# Mutating a nanobody against a Cof-type HAD-IIB family hydrolase

The starting design was a 113-residue nanobody that sat against a patch of helices and loops on a Cof-type HAD-IIB family hydrolase from Bacillota. All structures and binding outcomes here were predicted by computation, not measured.

Target sequence: MSEKILFTDMDGTLLTSRKTVSPALAGLISEMIAAGHHLVLSSGRTLPSILSSAKKAGLLYPDTLIIAVNGNLVYDCKNQKALLEKTVPVPICRGIIDLAHAYGLHIQSYDDSRVVCEKEGPELSFYQKSTGLSAVLTDDIMGYIGHSPHKLLAIDLKNKNRLLSLQKDILSLYGDTVTAIFSCDQYLEVFDKTAGKGNALRFVCDHLGIPVSDSVAAGDAENDISMLDSAGVAVAMANAPQEVKVHADFITRADNDHDGLGEAILRYFL

Starting nanobody: DVQLQASGGGSVQAGGSLRLSCVASQNLSIFPKVGWYRQVPGSQRERVALIYDGVTSYAGSVEGRFTISRDNAKNSIYLQMNNLKPEDSAVYYCRASDGDVYWGQGTQVTVSS

Co-folded model of the target and the binder:
């Protein structure tokens, strides 16, 4: 009856492991929209990566809003403009890059449409395969970018221990300005402390004039916890780790490869 | 159709303790998730503590000081609050969920320095 909003993470939630949306799930989303409800895509990815995946999946409805870069950017697809934008100061970015070097970790940032990092390697290849983004190699990431970026990303494909150590140091030194969270076991994401999917959710609810109590958020990772805690109803995917599931009101029976999100759409919107 | 009645709030000096209680009108055991949230006027409601099927989660600001528990036989959810600080002052709300969400009306906690 009243308009509701579905805030959904993409990787591990809306998208299958092959980065697709099944025809059945796409059909449920279309029914939800036809019923007068709203879709908001919410992701750690950059805006170009989200738009590419959403276009391929047929998810770019006229009124779709996008929470990109873990809430650092809220984008209005209809009017093709940013509604909210947050960045990390350049001196702090340089400090974080130096910490990553001390641990021997891959570190990258972004120039609007491309990955900016120092070297080719398995970490960059892994990231490019999942996102489709091109890369620029440079000796000076921040010098190439020339302005404050939305985020940095550290990658370790072997184990989480060096990333956990990096996370601790970043929060100790810069925790008043930035936050550092995992979007998956291999990715430590660093962005403005006042950003985050939860704050972006509240911003979108206010922008649309829809109470937070009429929002449903779905996710599967640590970077979704703030969104799950902020929404009226929290949905965790079957494939989510236990520390995420404890935040949910509803846990899907099926994982992201078997249309688990469709269960939430049927229960809360249809 | 489920009502949650929160109680046990009050005024206490910093370093003190309070125990909040929340009584459900129906069988609490049907709710896999229960929790406590708090809200300061002009701010948004924030998570304090949750139980999902015996697994607990705490906000970082209260970990080590607060303990959530449930007693299904008494249809009750509890929050033991120790070493209280002025920043813990808020209205505390209990919440239960079985996929549908139910809120208590809240109980005021005031901690003076």

Numbering runs sequentially along each chain, with no antibody scheme applied. The interface centred on target Asp249, which formed salt bridges with binder Lys33 and Arg95 and also met Ser97, Gly99 and Val101 of CDR3. The binder's CDR2 lay against the target helix carrying Val246 and His247. Further salt bridges joined binder Asp100 to target Arg267, and binder framework residue Arg47 to target Asp229.

Each candidate was made from the current lead, meaning the best design up to that point.

## Val55 to Tyr

Binder Val55, in CDR2, only grazed target Gln242 and Val246. With Tyr introduced, what we saw was steady predicted binding. The ring rested against both residues, but the added contact brought no clear benefit, and the starting design remained the lead.

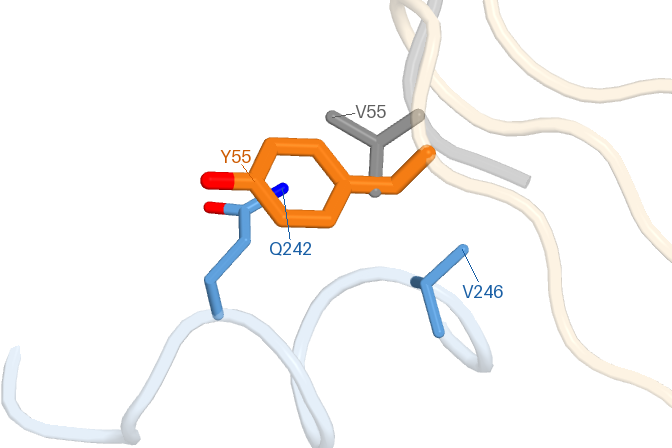
Val55 to Tyr beside target Gln242 and Val246, with the old side chain in gray, the new one in orange and target residues in blue. Only one of the repeated predictions is pictured each time, with dashes for its possible hydrogen bonds; some don't hold up in repeat predictions, and the text doesn't count them.

## Val101 to His

Binder Val101, in CDR3, leaned on target Asp249. The His variant was predicted to bind far more weakly than the current lead and was dropped. It could not be placed reliably on the target. A larger, polar ring may fit poorly among the residues crowded around Asp249.

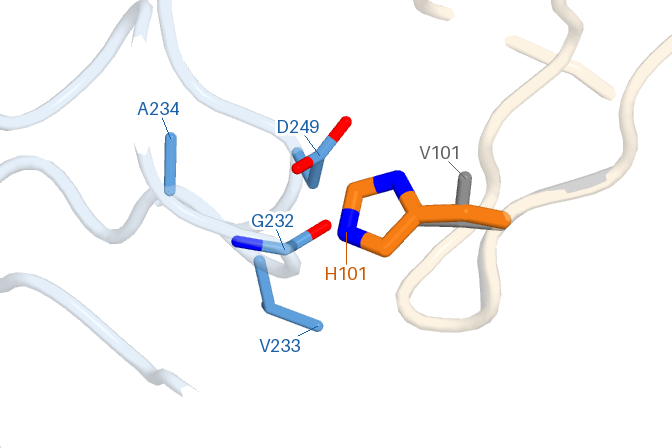
Val101 to His, overlaid on the lead's pose, with target Gly232, Val233, Ala234 and Asp249.

## Lys33 to Phe

Besides pairing with target Asp249, Lys33 in the binder's CDR1 hydrogen-bonded to the backbone of His247 and Ala248 and lay against Ala248. The modelled interface with Phe was far worse than that of the current lead, so Lys stayed. No dependable pose emerged. In these surroundings, the ring apparently could not make up for the lost polar contacts.

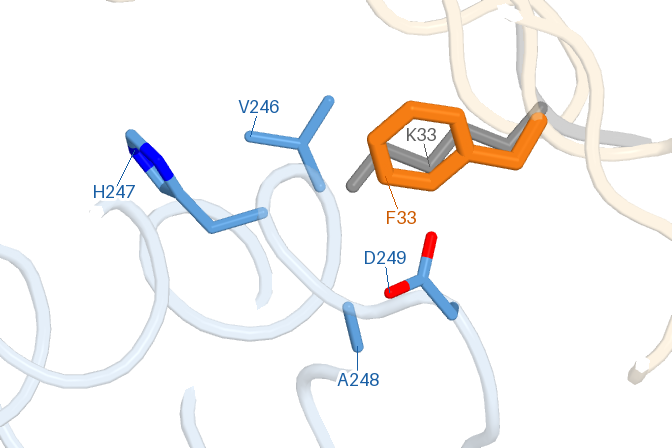
Lys33 to Phe, overlaid on the lead's pose, with target Val246, His247, Ala248 and Asp249.

## Tyr52 to Phe and Val55 to Leu

In the binder's CDR2, Tyr52 rested on target Val246 and Ile251, while Val55 skimmed Gln242 and Val246. For the candidate with Phe52 and Leu55, predicted affinity fell relative to the current lead, and neither mutation was kept. Its placement was uncertain, so contacts cannot explain the loss, and neither the missing hydroxyl nor the longer side chain can be blamed separately.

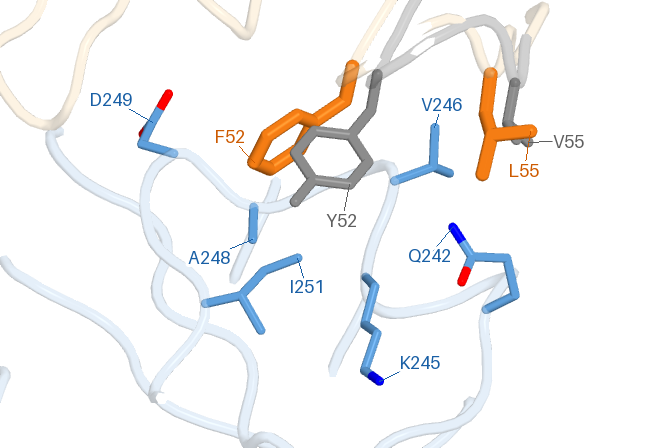
Tyr52 to Phe and Val55 to Leu, near target Gln242, Val246 and Ile251.

## Asp100 to Glu

Binder Asp100 formed the CDR3 salt bridge to target Arg267. Applied to the current lead, the mutation to Glu disfavored predicted binding and was set aside. Glu100 only brushed target Arg267 and Tyr268, and the bridge was gone. Since the charge was unchanged, the extra methylene probably carried the carboxylate out of position.

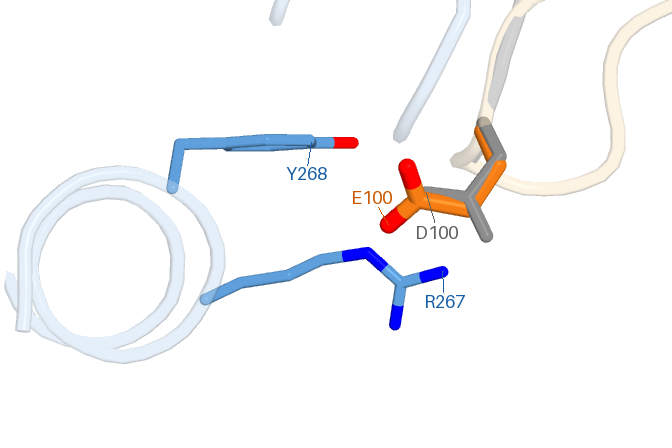
Asp100 to Glu beside target Arg267 and Tyr268.

## Lys33 to Ile

Binder Lys33 still held target Asp249 and the backbone of His247 and Ala248. Introducing Ile gave much looser predicted binding, and the lead was unchanged. The candidate had no trustworthy pose. A short, branched hydrocarbon cannot make those polar contacts and presumably offered too little in exchange.

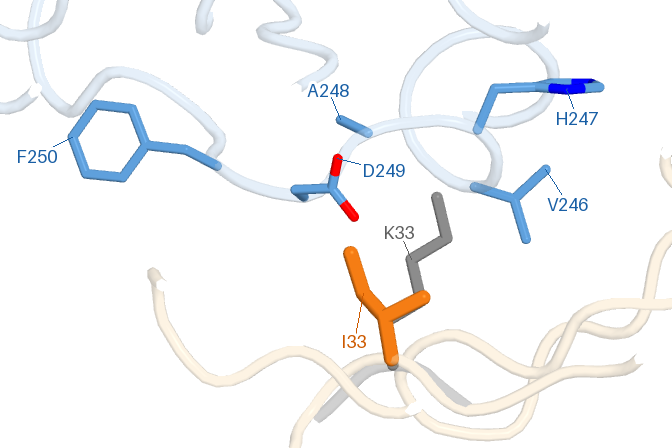
Lys33 to Ile, overlaid on the lead's pose, with target residues Val246 through Phe250.

## Gly99 to Arg

Binder Gly99 used its backbone to hydrogen-bond with target Tyr268 and the backbone of Asp249. The Arg variant was expected to show far weaker binding than the current lead and was discarded. It found no convincing position on the target. Where main chains approach this closely, glycine may be needed for its small size or its unusual backbone freedom.

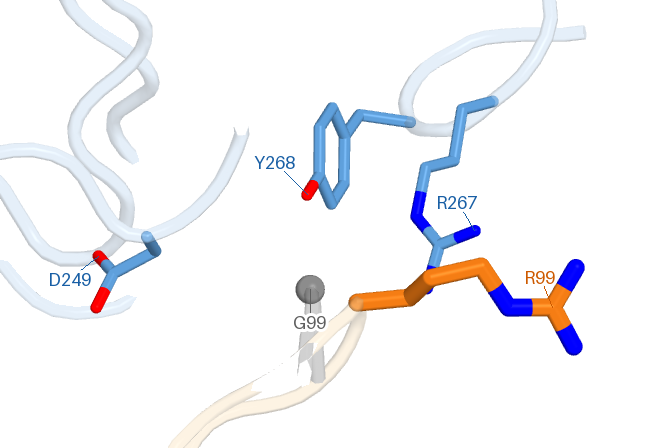
Gly99 to Arg, overlaid on the lead's pose, with target Asp249, Arg267 and Tyr268.

## Asp100 to Ser

This candidate put Ser in place of binder Asp100, the partner of target Arg267. Its computed interface was far poorer than that of the current lead, so Asp was retained. The pose was unreliable, but losing the charge pair is a plausible cause. Taken with the milder loss for Glu, this suggests that both charge and reach matter here.

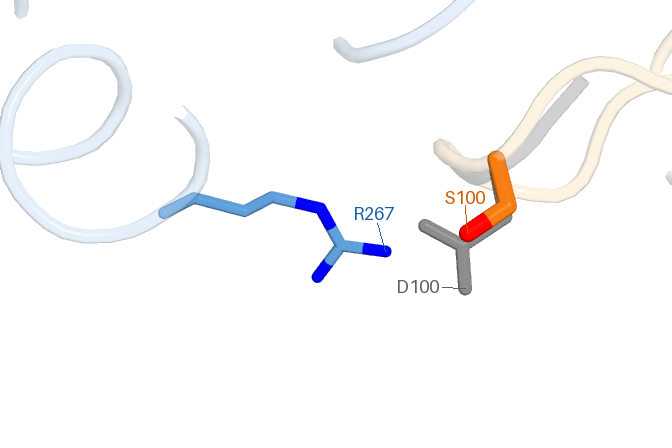
Asp100 to Ser beside target Arg267.

## Leu50 to Asn and Val55 to Tyr

Binder Leu50, in CDR2, sat against target His247, and Val55 made only glancing contact with Gln242 and Val246. For the variant with Asn50 and Tyr55, predicted affinity rose, and it became the current lead.

Asn50 hydrogen-bonded to the backbone of target Val246, and Tyr55 lay against Gln242, while binder Arg47 lost its packing against target Asp229. Tyr55 alone had been neutral, which points to Asn50, either by itself or in cooperation with the tyrosine. A small amide may suit the accessible backbone of this helix better than a hydrocarbon does.

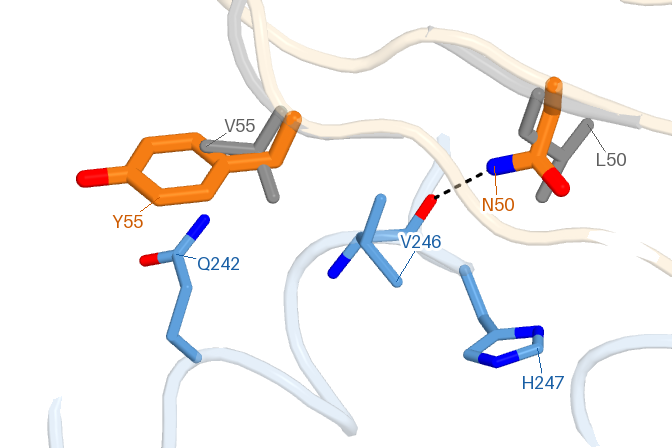
Leu50 to Asn and Val55 to Tyr, with target Gln242, Val246 and His247.

## Tyr52 to His

Binder Tyr52 covered target Val246 and Ile251. Placed in the current lead, His favored predicted binding and was carried forward.

His52 kept the Val246 contact and hydrogen-bonded to the backbone of target Ala248. Elsewhere, binder Lys33 gained packing against target His247, and binder Asp98 lost a backbone hydrogen bond to target Arg267. The smaller ring probably preserved useful packing while fitting better beside the target's polar backbone.

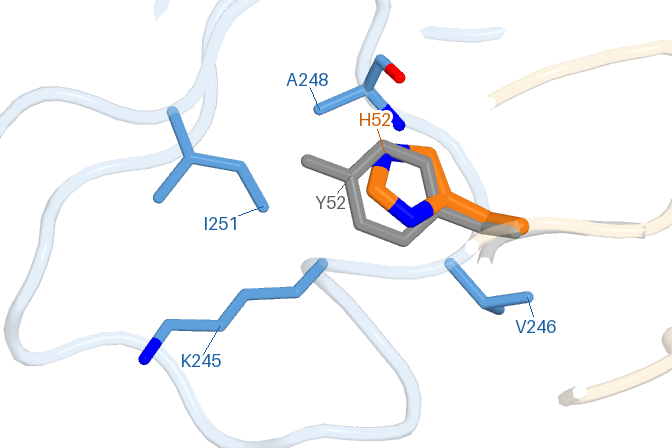
Tyr52 to His, with target Lys245, Val246, Ala248 and Ile251.

## Lys33 to Phe alongside Asn50, His52 and Tyr55

In this lead, binder Lys33 lay along target His247, Ala248 and Asp249, keeping its salt bridge and its hydrogen bond to the His247 backbone. When Phe was introduced, we saw tighter predicted binding, and the candidate took over as the current lead.

Phe33 settled against target Ala248, Asp249 and Ile251. Binder Arg47 gained a hydrogen bond to target His247, and binder Tyr55 spread onto target Glu243 and Val246, although His52 lost its bond to Ala248.

The same mutation had been very damaging in the starting design, which differed only at the three CDR2 positions. Perhaps the smaller residue at 52 left room for the ring to reach Ile251, though no candidate isolated that effect. A rejected mutation can be worth revisiting once its neighbours have changed.

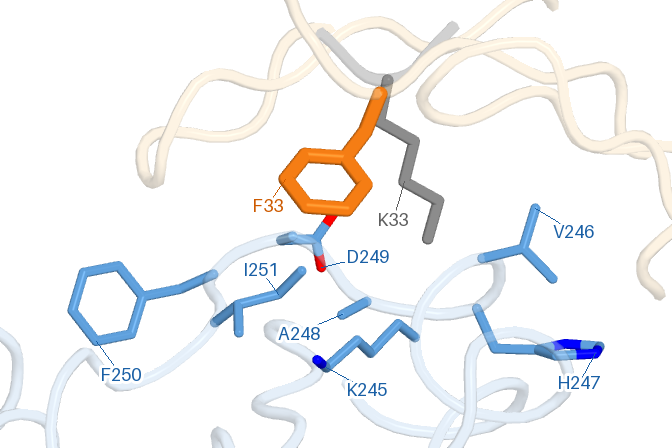
Lys33 to Phe, with target residues Lys245 through Ile251.

## Phe33 to Trp

Binder Phe33 was seated on target Ala248, Asp249 and Ile251. The Trp variant was predicted to bind more weakly than the current lead and was not kept. Trp33 made only faint contact with target Val246 through Asp249. Binder Tyr55 came off target Glu243, while binder Tyr37 gained a hydrogen bond to the target's Asp229 backbone. The indole was probably too bulky to sit as the phenyl ring had.

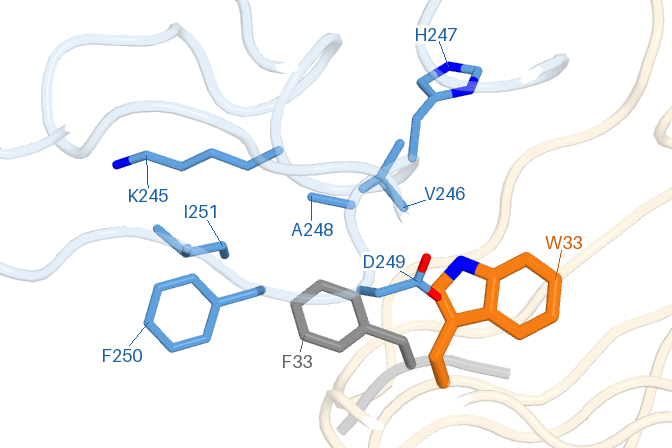
Phe33 to Trp, with target residues Lys245 through Ile251.

## Gly99 to Asp

Binder Gly99 still made its backbone hydrogen bonds to target Asp249 and Tyr268. With Asp, the predicted interface was far worse than that of the current lead, and Gly stayed. No reliable complex emerged. Repulsion from Asp249 could contribute, but Arg had failed too, so the simpler inference is that this position tolerates side chains poorly.

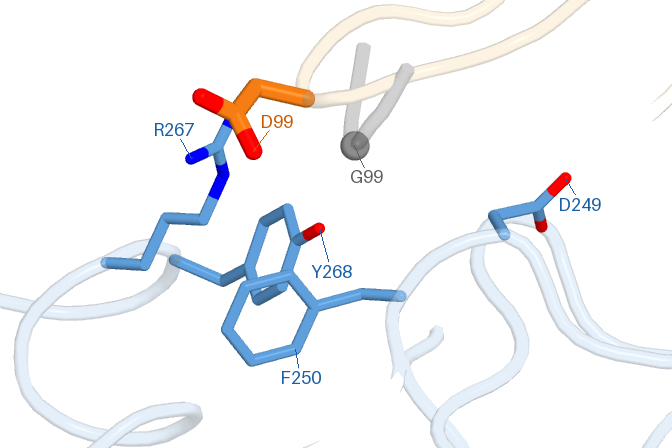
Gly99 to Asp, overlaid on the lead's pose, with target Asp249, Phe250, Arg267 and Tyr268.

## Ile51 to Leu

Binder Ile51, in CDR2, hardly reached target Val246. For the Leu variant, computed affinity stayed level, so the current lead stood. Leu51 was just as peripheral. Binder Ser57 shifted from target Val246 to His247, and binder Arg47 lost its hydrogen bond to His247, apparently with little net effect.

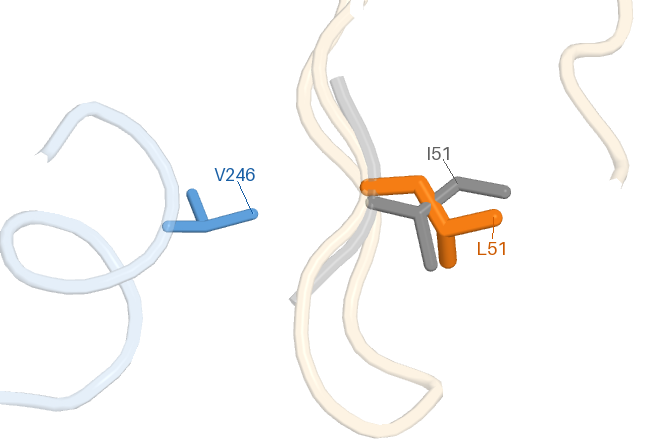
Ile51 to Leu beside target Val246.

## His52 to Thr

Binder His52 now rested on target Val246 and Ile251, with its backbone hydrogen-bonded to Gln242. Applied to the current lead, Thr disfavored modelled binding and was rejected. Thr52 kept only the Val246 contact, although binder Ser97 gained a hydrogen bond to the target's Asp249 backbone. Threonine was likely too short to span Val246 and Ile251.

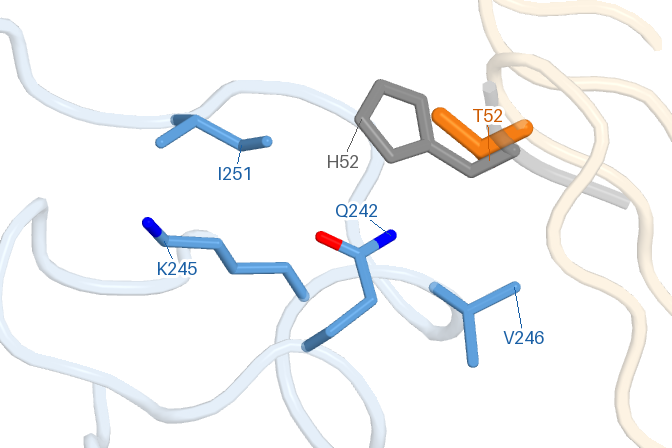
His52 to Thr, with target Gln242, Lys245, Val246 and Ile251.

## Phe33 to Ile and Asn50 to Leu

Binder Phe33 covered target Ala248, Asp249 and Ile251, whereas Asn50 by now only skimmed Asp229, Val246 and His247. Introducing Ile33 and Leu50 together gave much looser predicted binding, and both were dropped.

Ile33 reached only target Ile251, and Leu50 leaned on Val246. Binder His52 gained contacts with target Gln242 and Lys245, but binder Gln44 lost its packing on target Arg202, and binder Arg95 lost its bond to the Gly232 backbone. Binder Ser97 switched its hydrogen bond to the backbone of Asp249. The disturbance seems to have spread across the interface, and its cost cannot be assigned to either mutation alone.

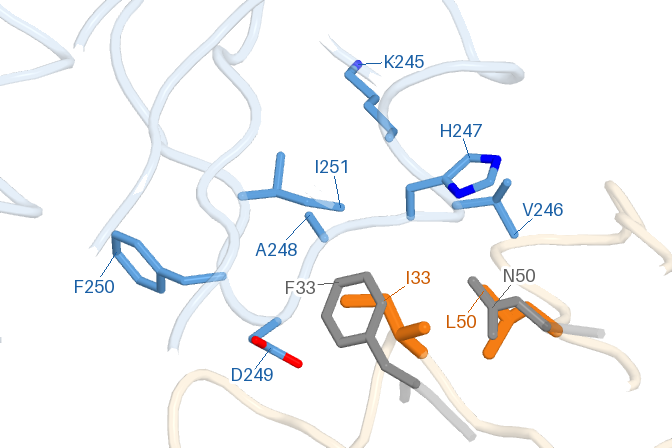
Phe33 to Ile and Asn50 to Leu, with target residues Lys245 through Ile251.

## Ile51 to Gly

Binder Ile51 had only its slight contact with target Val246. The Gly variant was expected to bind on par with the current lead, which was retained. Gly51 stayed marginal, and binder Ser57 again moved from Val246 to His247. Binder Asn50 replaced Arg47 as a hydrogen-bond partner of target His247. The side chain at 51 seems to matter little to the interface, though it may still matter for folding.

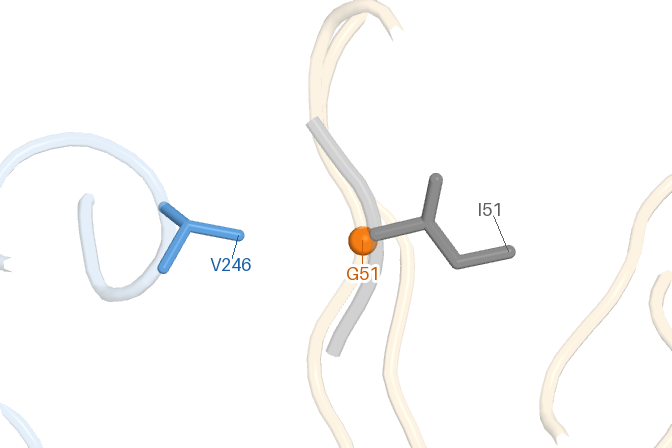
Ile51 to Gly beside target Val246.

## The best design and what this target wants

The best design carried Lys33 to Phe, Leu50 to Asn, Tyr52 to His and Val55 to Tyr. Its predicted binding was far better than that of the start, and its interface was modelled with confidence.

Final sequence: DVQLQASGGGSVQAGGSLRLSCVASQNLSIFPFVGWYRQVPGSQRERVANIHDGYTSYAGSVEGRFTISRDNAKNSIYLQMNNLKPEDSAVYYCRASDGDVYWGQGTQVTVSS

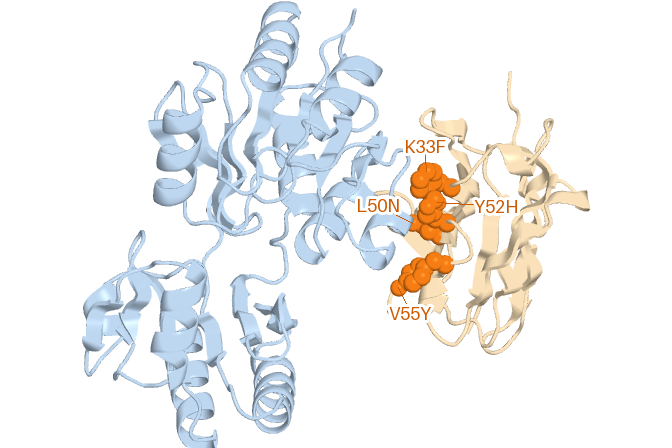
The whole final complex, with the target in pale blue, the binder in pale orange and the side chains that differ from the start as orange spheres.

The predictions favor leaving the binder's CDR3 intact around target Asp249: Gly at 99 for backbone pairing, Asp at 100 for the salt bridge to target Arg267, and compact Val at 101. Binder Arg95 and Ser97 also held Asp249, while framework Gln44 and Arg47 engaged target Arg202 and Asp229, respectively, though none of these four was mutated.

Along the target stretch from Gln242 to Ile251, they favor a small polar ring at binder position 52, Asn50 together with Tyr55, and Phe at 33 once that CDR2 is in place. Position 51 appeared indifferent. They argue against Trp or Ile at 33, Thr at 52, a side chain of either charge at 99, a longer or uncharged residue at 100, and His at 101.